Client: The surface my nanobody covers on Arabidopsis thaliana early nodulin-like protein 19 is a patch of strands and neighbouring loops, mixing aromatic, aliphatic and charged side chains.

The target is: KKYLVGDKKFWNPNINYTLWAQGKHFYVGDWLYFVFYRDQHNILEVNKADYEKCISNRPIRNYTRGAGRDIVPLYETRRYYLLDGRGGCVQGMKLDVLVETPPPPPPFTPPPPAQ

The starting binder is: QVQLQESGGGLVQPGSSLRLSCAASGFTFDEFFMHWVRQAPGKGPEWVSIITSLSTIINYATSVKGRFSISRDNPSKTLYLQMNSLRPEDSAVYYCAREEPDTVFLSDNDVDFPYRGQGTQVTVSS

Predicted starting complex, target first:
Amino acid sequence: KKYLVGDKKFWNPNINYTLWAQGKHFYVGDWLYFVFYRDQHNILEVNKADYEKCISNRPIRNYTRGAGRDIVPLYETRRYYLLDGRGGCVQGMKLDVLVETPPPPPPFTPPPPAQ
Amino acid sequence: QVQLQESGGGLVQPGSSLRLSCAASGFTFDEFFMHWVRQAPGKGPEWVSIITSLSTIINYATSVKGRFSISRDNPSKTLYLQMNSLRPEDSAVYYCAREEPDTVFLSDNDVDFPYRGQGTQVTVSS
């Protein structure tokens, strides 16, 4: 499943991304879509300590490709800590998401066997 | 059926301005990100600009930033490109294009748009 981060508010300062993430469940195979002004922002993954302090000079990964439209694919069952490293983090441009294994499908009821 | 129709091109001198229009029909225009793409003779397509559904995020190719301005009027289902300070290298066929919901355009080189119009010719010559 594709999630447009921030919905119609996109990736911008002064948006509460914890509230945006509330009630959503993120599973392995989902991905986050970030849309922003290409010259103003980026999208970086950091560890928890750096996320809490808005430290961006040693990111785990830089998802920014320069077009202002970037994805973060959620391949692993763990918490991801994402932020803007161009000053937006201290203005609320940060998001943490917990990625889970999808729930098992409902029990399958196969058709009766041919006689 | 999705239809896009560009207009407003022409032959102009360097330094001139033109305003392109793109009339959209057959889809809910205000739900889609829209793009301008251009193609000069004998060259591959070149992405020009993107505008989001409600005009809240706008980006330009480096080659046109500061000279071109994209806008949209959702009630009239029309996309615009205001082109100022035109140069001979801006000569191309200009297409408006709809970004599909199941695709993501991550780089200026992502120019494969299945829904685009027939284009309008812009020629800038001294």

Consultant: Every structure and binding effect here is computed, not measured. Numbering runs sequentially along each chain, without an antibody scheme. Each round modifies the best design so far, called the reference.

Client: Does V104W+L106I+D108Q improve predicted affinity? In the binder's CDR3, V104 rests against target W31, L106 grazes target R65 and I71, and D108 grazes target A67.

Consultant: No, predicted affinity drops sharply. No reliable pose emerges, so there are no new contacts to interpret. Tryptophan may be too bulky at 104, but its effect isn't isolated.

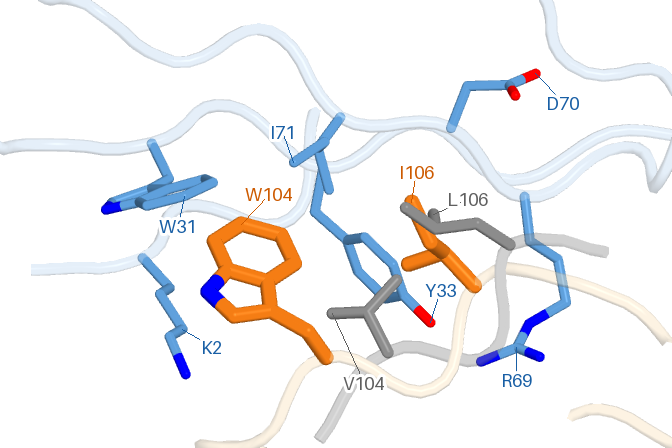
V104W and L106I near target W31, R69 and I71, with old side chains gray, new ones orange and target residues blue. Throughout, dashed lines are the polar contacts of just the one model drawn; a bond that most other predictions lack is treated as absent in the text.

Client: Which is predicted to bind more tightly, I58K+F105L+L106P or the reference? Binder I58 in CDR2 brushes target Y37, F105 lies against target R69, and L106 skims target R65 and I71.

Consultant: The reference is. The variant can't be placed with confidence. Proline might distort CDR3, or leucine might cover the arginine less well than an aromatic ring.

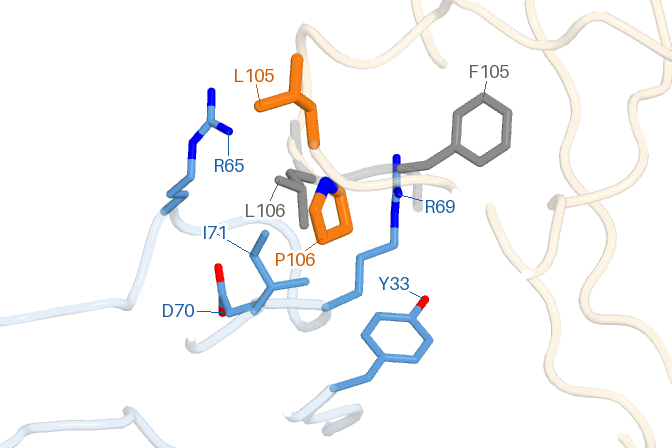
L106P and F105L near target R65, R69 and I71.

Client: Evaluate S53D+E100D+L106I. Binder S53 in CDR2 and E100 in CDR3 have no steady partner, while L106 has its light contacts with target R65 and I71.

Consultant: There is no discernible effect on predicted affinity, so the starting design stays. D53 forms a salt bridge with target K8, D100 grazes target K2, and I106 brushes target W31 and I71. Binder I57 leaves target Y37, and binder K65 nears the like-charged target R38, so gains and losses may cancel.

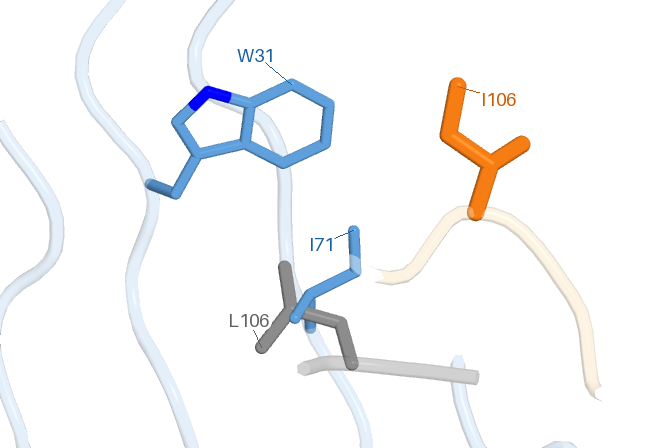
L106I near target W31 and I71, with the old binder overlaid on the new pose.

Client: Would P101F+L106E+D108E be expected to lose grip? These CDR3 residues make only glancing contacts: P101 with target K2, L106 with target R65 and I71, and D108 with target A67.

Consultant: No, its modelled grip tightens greatly, and it becomes the reference. F101 lies against target Y33 and makes a backbone hydrogen bond to target K2. E108 forms a salt bridge with target R38, while E106 just brushes target R65. Binder E99 and T103 also engage target R69, and framework W47 meets target R38. Aromatic packing and an acid with longer reach plausibly help, though the credit is shared.

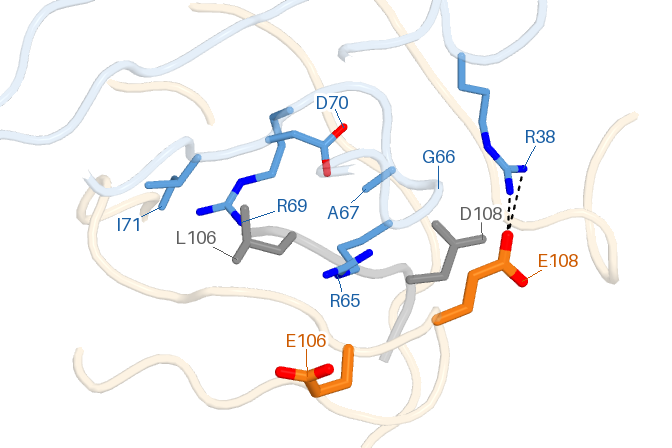
D108E and L106E near target R38, R65 and A67.

Client: Does F101P+F105L improve modelled affinity? Binder F101 touches target K2 and Y33, and F105 sits against target A67 and R69.

Consultant: No, computed affinity falls steeply. P101 keeps the backbone bond to target K2 but loses target Y33, and L105 only skims target R69 and I71. Removing both rings probably leaves this surface poorly covered.

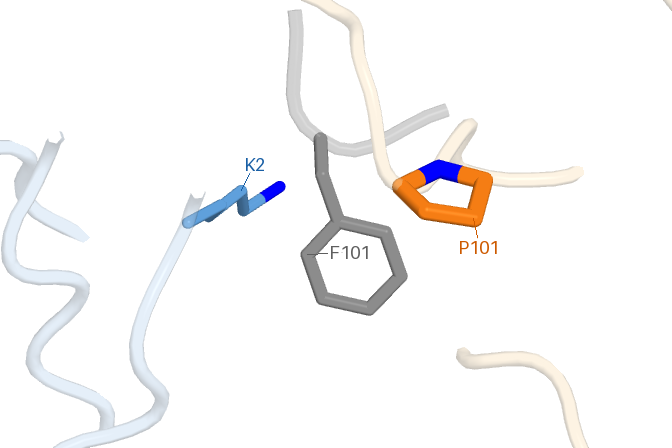
F101P near target K2, with the old binder overlaid on the new pose.

Client: Compare T56S+E100D+V104I with the reference: which is expected to bind more tightly? Binder T56 in CDR2 and E100 make backbone hydrogen bonds to target Y37 and K2 respectively, and V104 rests on target I71.

Consultant: The variant is predicted to, and it becomes the reference. Both backbone bonds persist, I104 spans target W31, I71 and P73, and binder F101 gains target R69 and I71. Isoleucine's extra carbon may fill this hydrophobic patch better, although the other mutations could contribute.

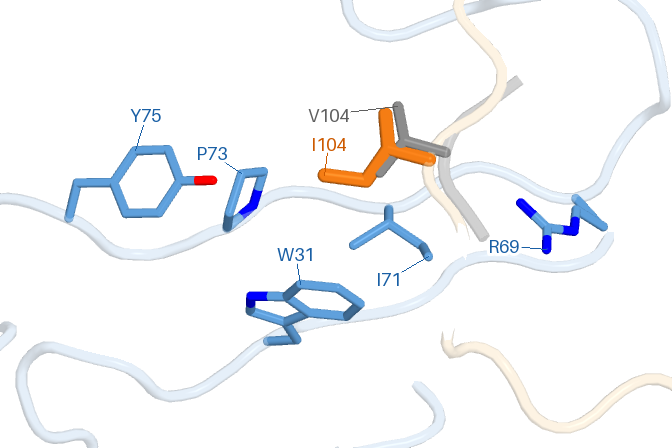
V104I near target W31, I71 and P73.

Client: Evaluate H35E+I50L+D102Q. Binder H35 in CDR1 grazes target R69, I50 in CDR2 presses against it, and D102 in CDR3 forms a salt bridge with target K2.

Consultant: Expected affinity is about the same, so the reference stands. E35 gains a salt bridge to target R69 and L50 keeps its packing, while Q102 only hydrogen-bonds to target K2. Binder D100 and T103 lose backbone bonds. One charge pair seems to be traded for another.

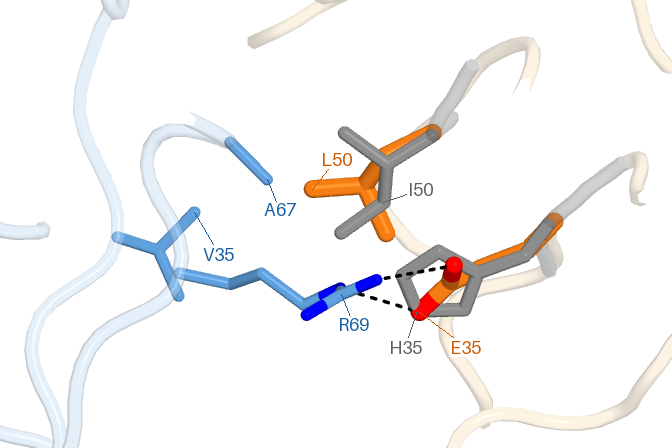
I50L and H35E near target V35, A67 and R69.

Client: Would S53P+V111F be expected to lose grip? Neither binder S53 nor V111, in CDR3, touches the target consistently.

Consultant: No, its predicted grip tightens slightly, making it the reference. P53 still has no steady partner. F111 covers target A67, but binder N59 and F105 stop packing there, and F101 loses its backbone bond to target K2. That exchange may explain why the gain is small.

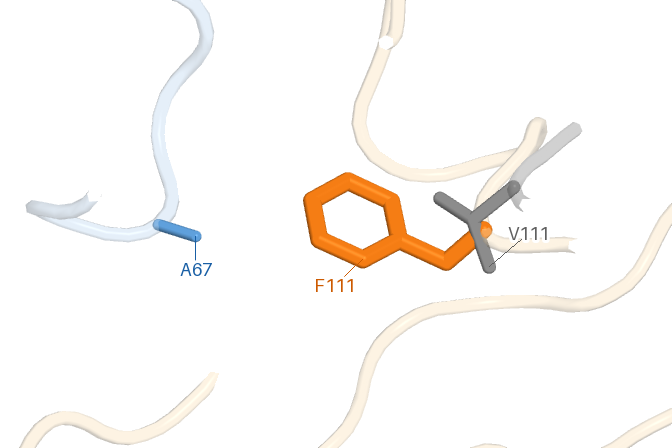
V111F near target A67.

Client: Does S56G+F101P+I104V improve computed affinity? Binder S56 has a backbone bond to target Y37. F101 covers target Y33, V35, R69 and I71, and I104 covers target W31, I71 and P73.

Consultant: No, modelled affinity drops a long way. G56 keeps its bond, but P101 offers only a backbone bond to target K2, and V104 retains only target W31. Lost CDR3 packing is the likely cause.

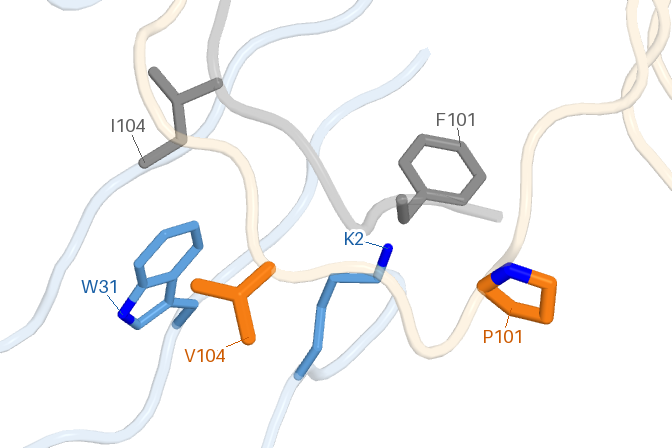
F101P and I104V near target K2 and W31, with the old binder overlaid on the new pose.

Client: Which has the tighter modelled binding, F101P+T103S+I104P or the reference? Binder F101 and I104 cover those same strand residues, and T103 between them makes a backbone bond to target R69.

Consultant: The reference, by a wide predicted margin. P101 and S103 merely graze target K2, and P104 keeps only target W31. Binder D102 and E108 also lose their salt bridges, suggesting that the disturbance spreads along the loop.

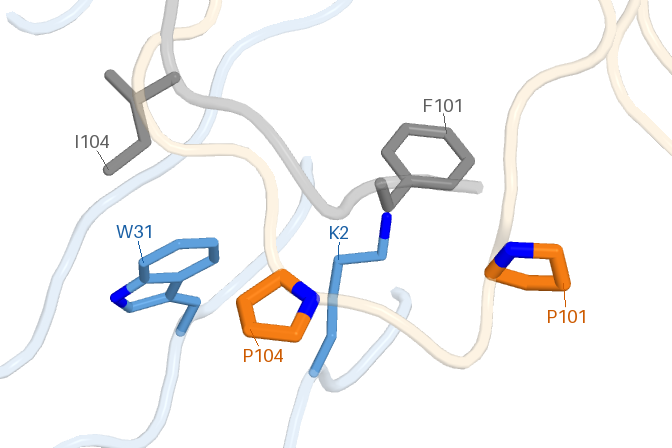
F101P and I104P near target K2 and W31, with the old binder overlaid on the new pose.

Client: Evaluate T52I+S56W+N59Q in CDR2. Binder T52 rests on target F10, and S56 bonds to target Y37. N59 hydrogen-bonds to the backbone of target F36, R38 and A67 while lying against Y37 and R38.

Consultant: Computed affinity decreases greatly, and no dependable pose remains. Bonds to a backbone demand precise reach, so glutamine may be too long at 59. The added bulk at 52 or 56 could equally be responsible.

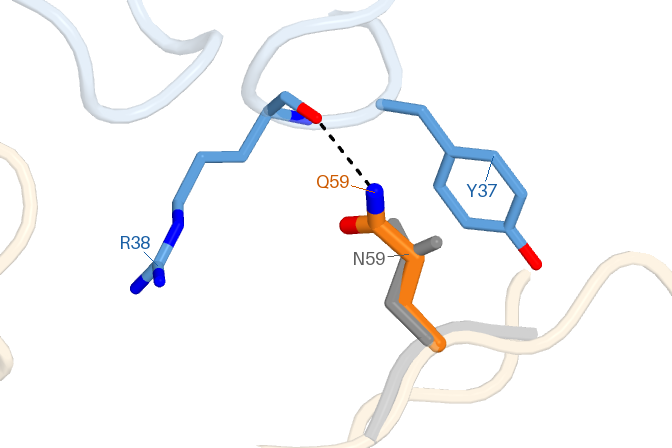
N59Q near target Y37 and R38, with the old binder overlaid on the new pose.

Client: Is T52S+F101P+I104P predicted to lose grip? Binder T52 touches target F10, while F101 and I104 cover the strands around target I71.

Consultant: Yes, its grip is expected to loosen severely. The pose is too uncertain to read, but both prolines also appear in an earlier large loss, which points toward them more than the serine.

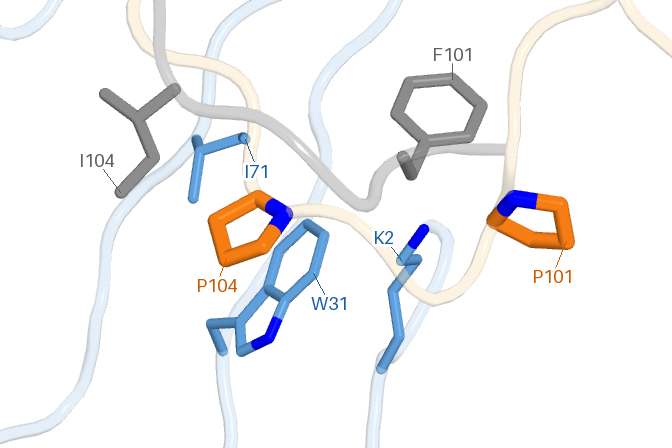
F101P and I104P near target K2, W31 and I71, with the old binder overlaid on the new pose.

Client: Does F101P+I104P+E108D improve expected affinity? Besides the strand contacts of binder F101 and I104, this involves E108, which pairs with target R38 and lies against target G66.

Consultant: No, predicted affinity drops heavily, and the pose shifts. P101 skims target K2, P104 keeps only target W31, and D108 has no steady contact. Binder E99 swaps its salt bridge from target R69 to K2. CDR3 appears to lose hydrophobic and charged anchors together.

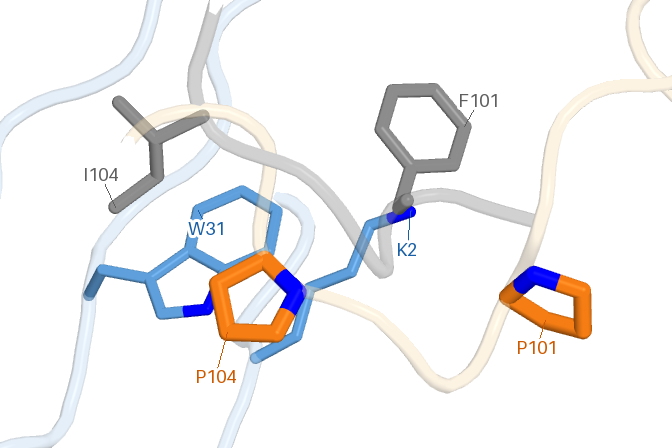
F101P and I104P beside target K2 and W31, with the old binder overlaid on the new pose.

Client: Compare D100Y+F101V+S107Q with the reference: which is predicted to hold more tightly? Binder D100 has a backbone bond to target K2, F101 covers target Y33, V35, R69 and I71, and S107 has no regular partner.

Consultant: The reference, by far, in the predictions. Y100 and Q107 only brush target R69 and R65 respectively. V101 touches target K2 and Y33 but misses the rest of the ring's patch, and binder I104 leaves target W31. Hydrophobicity without reach may be insufficient at 101, though the accompanying mutations cloud that reading.

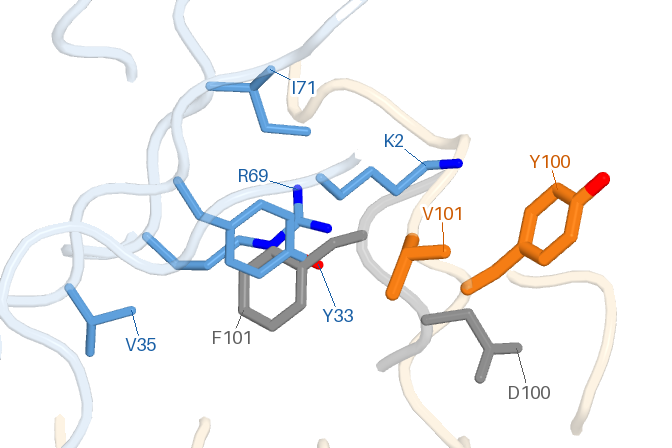
F101V and D100Y near target K2, Y33 and R69.

Client: Evaluate I57M+D102Y+E108D. Binder I57 in CDR2 nestles against target F10, V35, F36 and Y37. D102 pairs with target K2, and E108 with target R38 while touching G66.

Consultant: Modelled affinity decreases sharply. M57 keeps the same partners. Y102 replaces the salt bridge with a hydrogen bond and lies against target K2 and W31. D108 still pairs with target R38 but loses G66, and binder S56 and D100 lose backbone bonds. Weaker charge pairing may matter, but the contacts don't fully explain so large a loss.

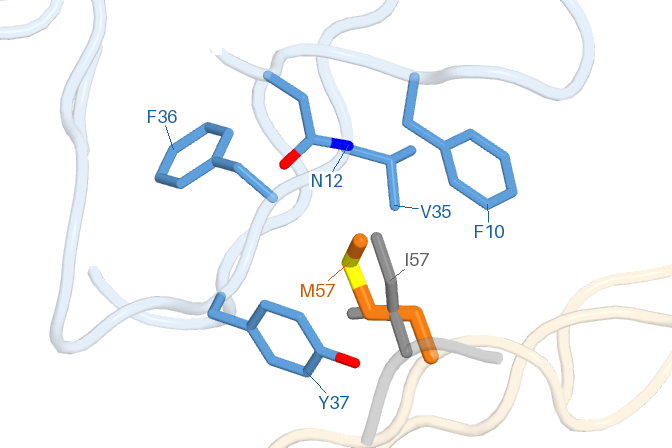
I57M near target F10, V35, F36 and Y37.

Client: Would S56G+F101P+E108D be expected to lose grip? Binder S56 bonds to target Y37, F101 covers the patch around target Y33, and E108 touches target R38 and G66.

Consultant: Yes, its computed grip loosens greatly. G56 keeps the backbone bond, P101 only grazes target K2 and W31, and D108 has no lasting contact. Framework W47 and T62 also release target R38. Losing both the ring and the hold on that arginine probably accounts for it.

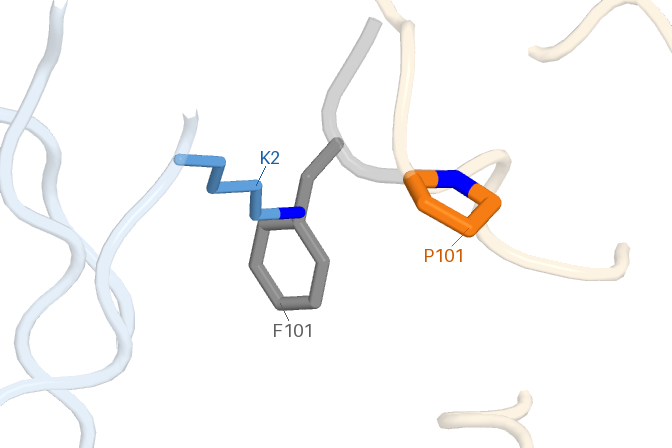
F101P near target K2, with the old binder overlaid on the new pose.

Client: Which design is best overall?

Consultant: The one carrying S53P+T56S+E100D+P101F+V104I+L106E+D108E+V111F. It is predicted to bind far better than the start, with a confidently modelled interface.

Its sequence is: QVQLQESGGGLVQPGSSLRLSCAASGFTFDEFFMHWVRQAPGKGPEWVSIITPLSSIINYATSVKGRFSISRDNPSKTLYLQMNSLRPEDSAVYYCAREDFDTIFESENDFDFPYRGQGTQVTVSS

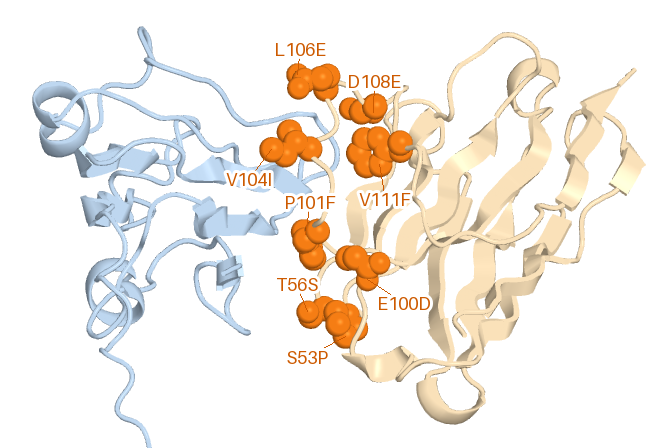
The whole final complex, with the target pale blue, the binder pale orange and side chains that differ from the start as orange spheres.

Client: What does this target want from a binder?

Consultant: The predictions favor hydrophobic CDR3 side chains over the strands: phenylalanine at 101 against target Y33, V35, R69 and I71, and isoleucine at 104 against target W31, I71 and P73. Around these they favor acids, with binder E99, D102, E106 and E108 pairing with target R69, K2, R65 and R38 respectively. In CDR2, I57 supplies aliphatic packing near target F10, and N59's short amide bonds to the target's loop backbone. Binder position 56 keeps its backbone bond as threonine, serine or glycine.

Mutations come in groups here, so individual preferences are inferences. Most consistently, every variant that gives up F101 is predicted to bind far worse. The predictions also argue against proline or tryptophan at binder 104, leucine at 105, shortening E108, and enlarging 52, 56 and 59 together.